A binder to the exposed edge of a β-strand faces two chemical tasks: finding partners for polar backbone groups that water already satisfies, and fitting the mix of oily and charged side chains around them. Here a nanobody meets such a site, a strand and neighbouring helix on thioredoxin from Sporolactobacillus.

Target sequence: MKAIESVEEFQKVISGPKTVIIKFETTWCPDCKRLNMYVDDIVKDFKFEWFSADRDKFPDLGKDYQVLGIPSLLAFKNGKKTAHLRADDQSPEEIRDYLKTIDA

Starting nanobody: QVQLVESGGSLVQPGGSLRLSCAASGRTSSVFIMGWFRQAPGKEREFVAAIHTYKGSTNYADSAKGRFTLSRDNTKNTVYLQMNSLKPDDTAVYYCAASLDYNIGTTEEEYDYWGQGTQVTVSS

Computed backbone of the complex, before any changes:
């Protein structure tokens, strides 16, 4: 999963016509580490574009999109947030249920 | 991109019943939560009830439990708040709210779209 390296890159990747999933996380977060143990299997099963964003590196992005907990999985299409999941206390099956509701 | 329209607010006597409805239109596919808040004169807007549009699970504020029932019609775009045993303390403007957040929230900040409000007055 590619990490976002700048705010400019973030704006570019969310602006496209296809749904992009942004995983907001931090390097120190235990719940983020837990998700990362199985997230690759989830990514493989869903045909979205996937990126990660470090909330500590990009605090204004976290604020602007109301990322109140980590990890969070936000969907974007045409430059707009279209869905939001706080994933810190979600099972792999619950995360898959969320993703099934999102248009590609 | 989502519009919410409330209806059904009215003047009713104490002990009476009233049914509010909220119709959602626009890009509703990622509206995961629909619910109701209310604001009484001189008070802050408070959570009443919400339903998950995919899971069907509900959450009720303590003030609503046992008297109010939130339901959703089979078309998925309209929710109803059945209010029974109404008291003067239930007098408020009732607001429909909707969220792109898959988790049910009970705070205003967790809701992305709001209706114009419908007045409910409980008076003898």
């Amino acid at each position: 999963m590619k990490a976002i390296e700048s705010v400019e890159e973030f704006q570019k990747v969310i602006s496209g016509p296809k749904t992009v999933i942004i995983k907001f996380e931090t390097t120190w977060c235990p719940d983020c580490k837990r998700l990362n143990m199985y997230v690759d299997d989830i990514v493989k099963d869903f045909k979205f574009e996937w990126f990660s964003a470090d909330r500590d590196k990009f605090p204004d992005l976290g604020k602007d999109y109301q990322v109140l907990g980590i990890p969070s999985l936000l969907a974007f299409k045409n430059g707009k947030k279209t869905a939001h999941l706080r994933a810190d206390d979600q099972s792999p099956e619950e995360i898959r249920d969320y993703l099934k509701t999102i248009d590609a | 991109q989502v519009q919410l329209v409330e209806s059904g607010g009215s003047l009713v006597q104490p002990g009476g019943s009233l049914r509010l409805s909220c119709a959602a239109s626009g890009r509703t596919s990622s509206v995961f939560i629909m619910g109701w808040f209310r604001q009484a004169p001189g008070k802050e807007r408070e959570f009443v009830a919400a339903i998950h549009t995919y899971k069907g699970s509900t959450n009720y504020a303590d003030s609503a439990k046992g008297r109010f029932t939130l339901s959703r019609d089979n078309t998925k775009n309209t929710v109803y708040l059945q209010m029974n045993s109404l008291k003067p303390d239930d007098t408020a403007v009732y607001y429909c709210a909707a969220s792109l957040d898959y988790n049910i929230g009970t705070t205003e900040e967790e809701y992305d779209y709001w209706g114009q409000g419908t007045q409910v007055t409980v008076s003898s």

All structures and outcomes are computed rather than measured, with shifts in binding reflecting how a structure prediction model rates each variant's interface. Numbering runs sequentially along each chain, not by an antibody scheme. Every change is in the binder and is made on the parent sequence, the best design up to that point.

## Variant 1

Q: In CDR3, the binder's N103 hydrogen-bonds to the backbone of target R86. What does N103T do?

A: It ranks worse and is dropped. The model cannot place the binder with confidence. Threonine is polar too, but is probably too short to reproduce the amide's bond.

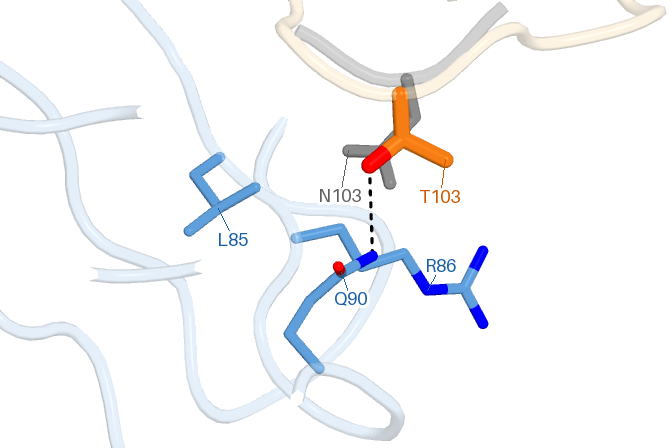
N103T near target L85, R86 and Q90, with the old side chain gray, the new one orange and target residues blue. These views use one predicted model apiece and draw its polar contacts as dashes; a bond that most other predictions lack is treated as absent in the text.

## Variant 2

Q: The binder's D101, in CDR3, only grazes target H84. How does D101Y fare?

A: Predicted binding is improved, and the change is kept. The tyrosine lies against target H84 and hydrogen-bonds to the backbone of Q66, although binder F32 loses contact with target Y98. A ring with a polar tip likely covers the histidine and reaches the loop beyond as aspartate cannot.

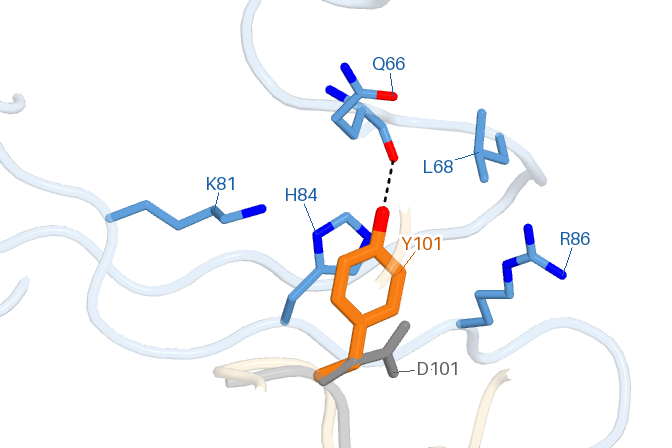
D101Y with target Q66, L68, K81, H84 and R86.

## Variant 3

Q: Binder Y54, in CDR2, rests on target T101, while binder N103 touches R86 and bonds to its backbone. What follows from Y54K/N103M?

A: The pair ranks far worse and is discarded. The lysine finds no lasting partner, and the methionine exchanges the R86 bond for contact with target L85. A new salt bridge from binder D112 to target K81 does not compensate. Either lost interaction could be responsible.

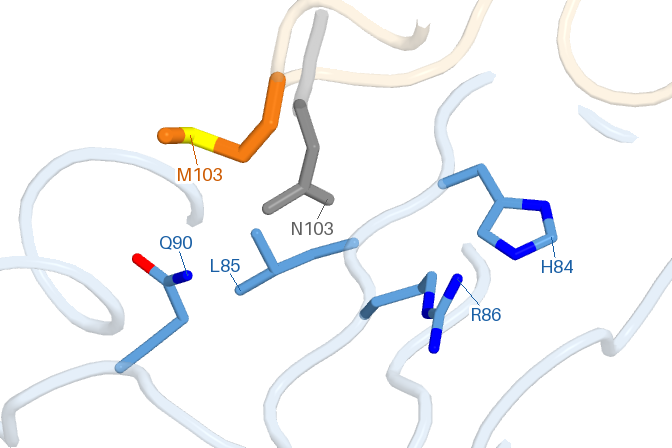
N103M with target H84, L85, R86 and Q90.

## Variant 4

Q: In CDR3, binder L100 touches target T82 and binder Y102 lies against L85 and Y98; both pair with H84 backbone to backbone. What is the effect of L100N/Y102W?

A: Predicted binding is essentially unchanged, so the parent sequence stays. Both backbone bonds survive. The asparagine touches target T82 and A83 and bonds to the K81 backbone. The tryptophan spreads over target L85, E94, D97, Y98 and T101, hydrogen-bonding to E94, which also gains a salt bridge from binder K55. These extra contacts bring no net benefit, though one change may offset the other.

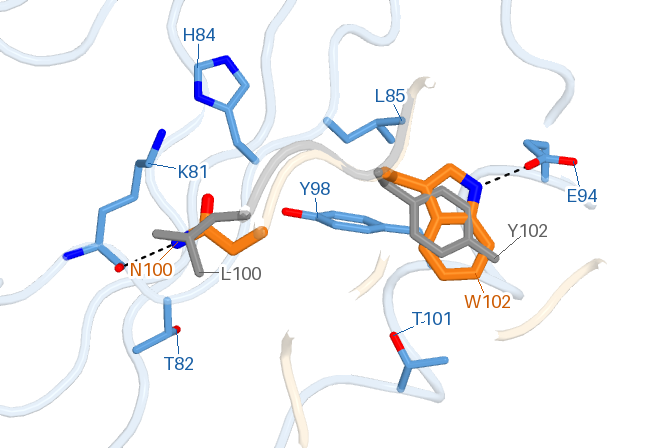
L100N/Y102W with target K81, T82, H84, L85, E94, Y98 and T101.

## Variant 5

Q: Binder L100 touches target T82 and shares a backbone bond with H84. Does swapping it for its isomer, L100I, matter?

A: The change is predicted to stabilize the complex and is carried forward. Isoleucine keeps the backbone bond and contacts target K81, T82 and A83. Its β-branched shape favors an extended backbone, which plausibly suits a residue lying along a strand.

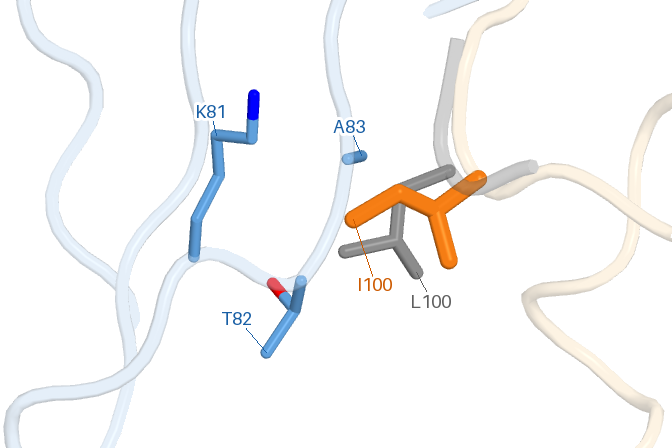
L100I with target K81, T82 and A83.

## Variant 6

Q: Binder S30, in CDR1, brushes target T82, and binder N103 holds the backbone of R86. How does S30T/N103L compare?

A: It ranks worse and is set aside. The threonine bonds to the target T82 backbone, the leucine touches L85, R86 and Q90, and binder F32 regains target Y98. However, the hydrogen bond to R86 disappears, as does binder E110's salt bridge with it. Losing these polar links is a likely cause, though neither change is tested alone.

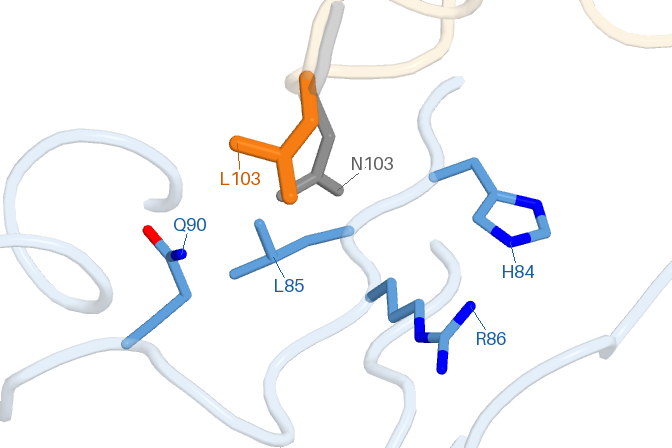
N103L with target H84, L85, R86 and Q90.

## Variant 7

Q: Binder I100 lies along target K81, T82 and A83 and pairs with the H84 backbone. What happens with I100Y?

A: Predicted binding is sharply reduced, and isoleucine stays. No reliable arrangement of the complex emerges. The ring may be too bulky for a spot that accommodates leucine, isoleucine and asparagine.

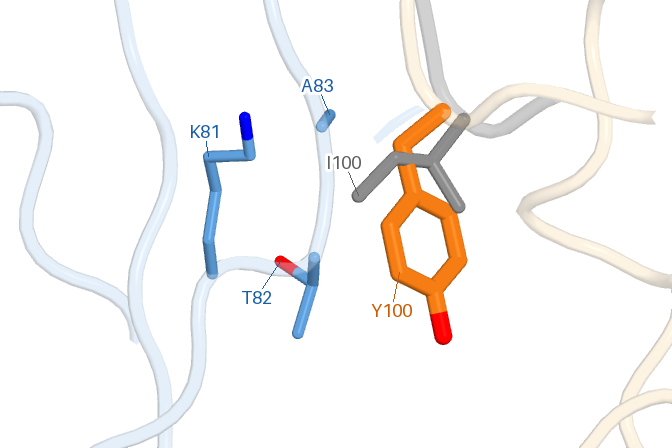
I100Y with target K81, T82 and A83.

## Variant 8

Q: In CDR1, binder S29 hardly reaches target D103, and binder F32 sits against target A83 and T101. What does S29R/F32L bring?

A: This pair is predicted to destabilize the complex and is not kept. The arginine forms a salt bridge with target D103, but the leucine only skims T101. Binder I100 also loses its contact with target A83 and its backbone bond to H84. The loosened strand contact may outweigh the salt bridge, but the blame cannot be assigned to one change.

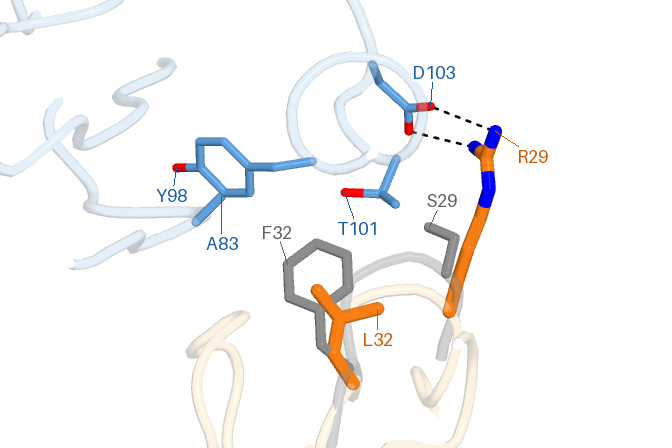
S29R/F32L with target A83, Y98, T101 and D103.

## Variant 9

Q: Binder Y102 bonds to target H84 through its backbone and rests its ring on L85 and Y98. What is the result of Y102S?

A: The variant ranks far worse and is rejected. The model settles on no dependable binding mode. Serine retains a hydroxyl and the same backbone groups, so the missing ring is the likely problem.

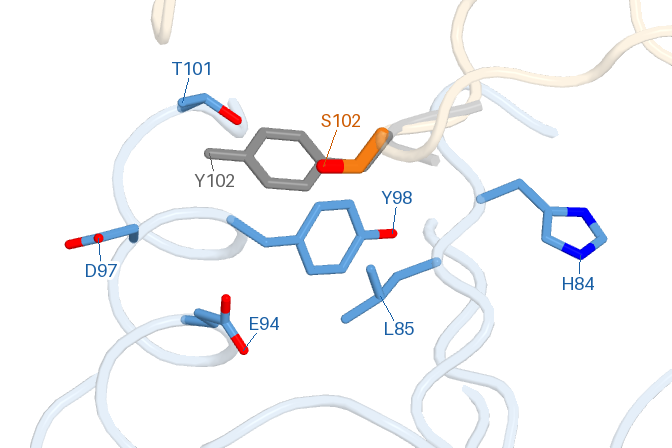
Y102S overlaid on the parent's pose, with target H84, L85, E94, D97, Y98 and T101.

## Variant 10

Q: Binder F32 contacts target A83 and T101, while binder E109, in CDR3, just brushes target Q66. How does F32S/E109Y rank?

A: It ranks better and becomes the parent sequence. The serine makes no persistent contact, while the new tyrosine settles against target L68. Covering that hydrophobic loop residue could explain the gain, but the two changes are not separated. The phenylalanine is evidently dispensable in this combination.

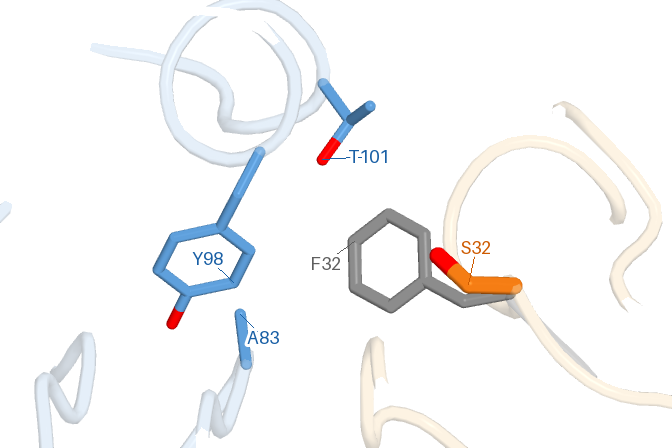
F32S with target A83, Y98 and T101.

## Variant 11

Q: Binder Y102 pairs with target H84 and covers L85 and Y98, and binder Y109 leans on L68. What comes of Y102I/Y109R?

A: A large drop in predicted binding leaves the parent sequence in place. The binder's position becomes uncertain. Isoleucine may be unable to replace a broad ring, and a charged arginine may suit target L68 poorly; either could account for the result.

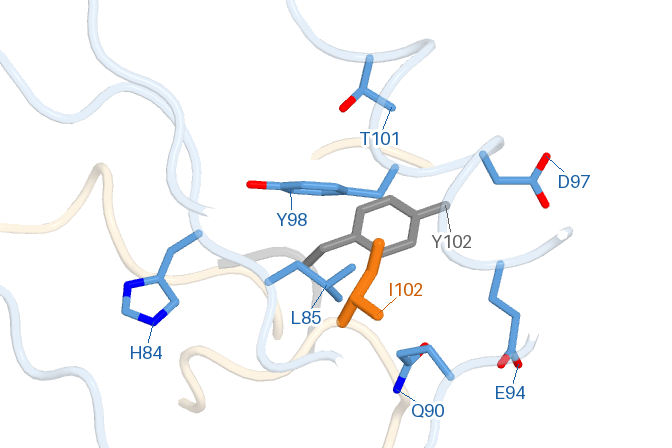
Y102I with target H84, L85, Q90, E94, D97, Y98 and T101.

## Variant 12

Q: Binder I100 runs along target K81 to A83 and bonds to H84, while binder Y109 touches L68. What does I100Q/Y109S do?

A: It is predicted to destabilize the complex strongly and is dropped. No trustworthy structure shows the new contacts. Both changes remove hydrophobic surface, but asparagine is tolerated at binder position 100 in variant 4, so polarity there is not a sufficient explanation. Glutamine's length or the loss of the tyrosine may matter.

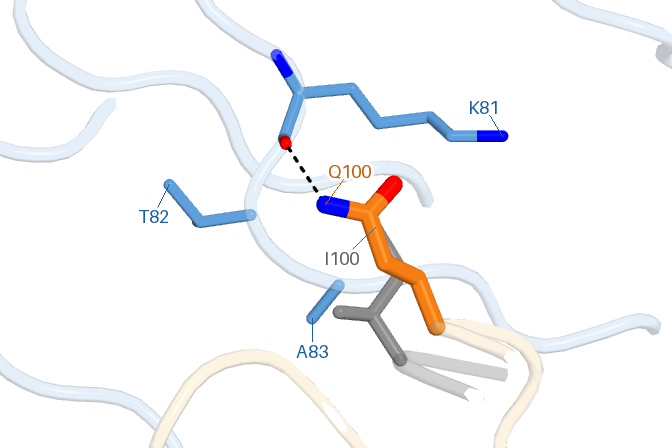
I100Q with target K81, T82 and A83.

## Variant 13

Q: Binder I104, in CDR3, hydrogen-bonds to target R86 through its own backbone. How does I104D fare?

A: It ranks far worse, and isoleucine is retained. The model no longer docks the binder convincingly. A backbone bond alone does not explain this sensitivity. The new negative charge may be repelled by nearby target D89 and E94, or the isoleucine may help shape CDR3.

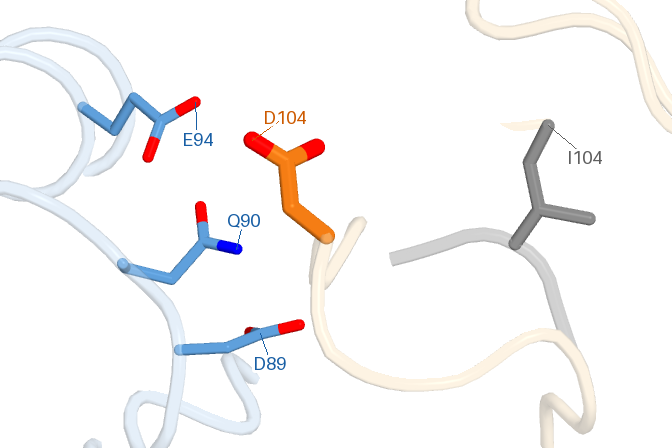
I104D overlaid on the parent's pose, with target D89, Q90 and E94.

## Variant 14

Q: Binder Y102 lies on target L85 and Y98, with its backbone paired to H84. What is the effect of Y102D?

A: Predicted binding is greatly reduced, so the change is discarded. The complex has no well-defined geometry. Aspartate removes the ring and would put a charge against a hydrophobic patch near acidic target D97, both probably unfavorable.

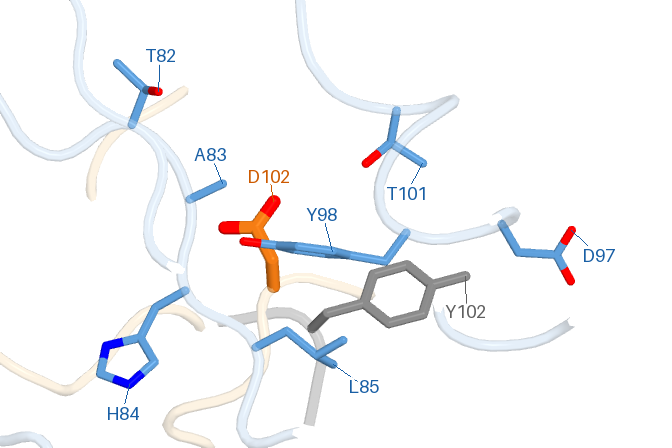
Y102D with target H84, L85, D97, Y98 and T101.

## Variant 15

Q: The parent sequence now includes F32S/E109Y, and binder Y102 still contacts target H84, L85 and Y98. What does Y102S do in this background?

A: Once more it ranks far worse and is not kept. The binder again lacks a credible placement, suggesting that the added contact with target L68 cannot substitute for this ring.

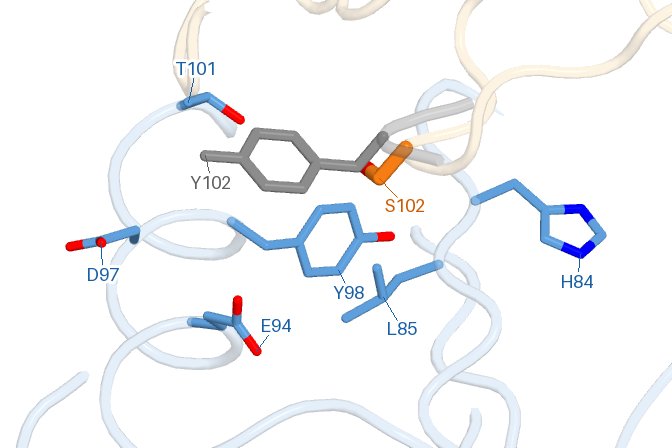
Y102S with target H84, L85, E94, D97, Y98 and T101.

## Variant 16

Q: Binder S32, in CDR1, has no regular partner on the target. What follows from S32R?

A: Predicted binding is improved, and the change is adopted. The arginine lies against target A83 and hydrogen-bonds to the backbones of T82 and T101 and to the T101 side chain. Binder Y102 also gains contact with target T101, while the backbone bonds from binder I100 to target H84 and binder I104 to target R86 are lost. Arginine's length and multiple donors probably let it bridge strand and helix in a way that phenylalanine, leucine and serine cannot.

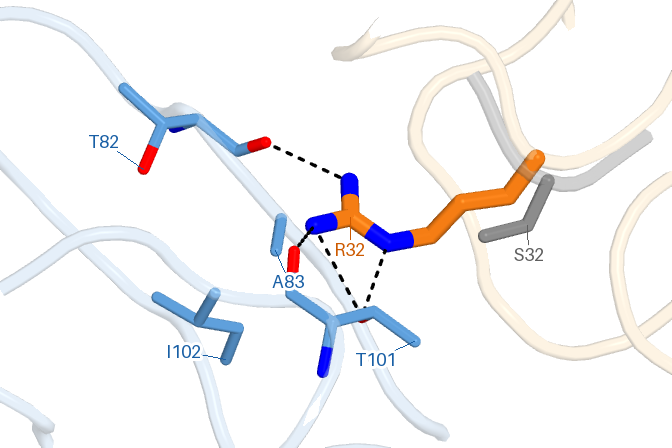
S32R with target T82, A83, T101 and I102.

## What this target wants

The best design overall carries F32R/L100I/D101Y/E109Y. It ranks far better than the starting nanobody, and its interface is predicted with confidence.

Final nanobody: QVQLVESGGSLVQPGGSLRLSCAASGRTSSVRIMGWFRQAPGKEREFVAAIHTYKGSTNYADSAKGRFTLSRDNTKNTVYLQMNSLKPDDTAVYYCAASIYYNIGTTEYEYDYWGQGTQVTVSS

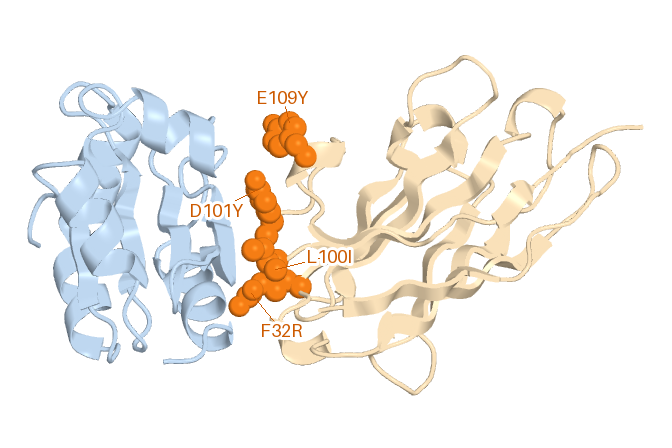
The final complex, with the target pale blue, the binder pale orange and side chains that differ from the start as orange spheres.

The predictions favor a CDR3 laid along the target strand from K81 to R86. Binder position 100 does best with compact, branched isoleucine. Position 101 favors a tyrosine that covers target H84 and bonds to Q66. Position 102 wants an aromatic ring over target L85 and Y98, with its backbone paired to H84: tyrosine serves, and tryptophan is tolerated alongside L100N. Position 103 favors asparagine, which bonds to the backbone of target R86, while binder E110 forms a salt bridge with that arginine.

Around this core, the predictions favor arginine at binder position 32, linking target T82 and T101. Binder Y54 on target T101 and binder Y109 on target Q66 and L68 complete the interface, though neither is tested alone.

The predictions argue against a bulky ring at binder position 100, small or acidic residues at 102, replacing the amide at 103, and aspartate at 104. Nor do they reward extra contacts automatically: new salt bridges at the margins do not rescue variants that give up hydrogen bonds to the strand.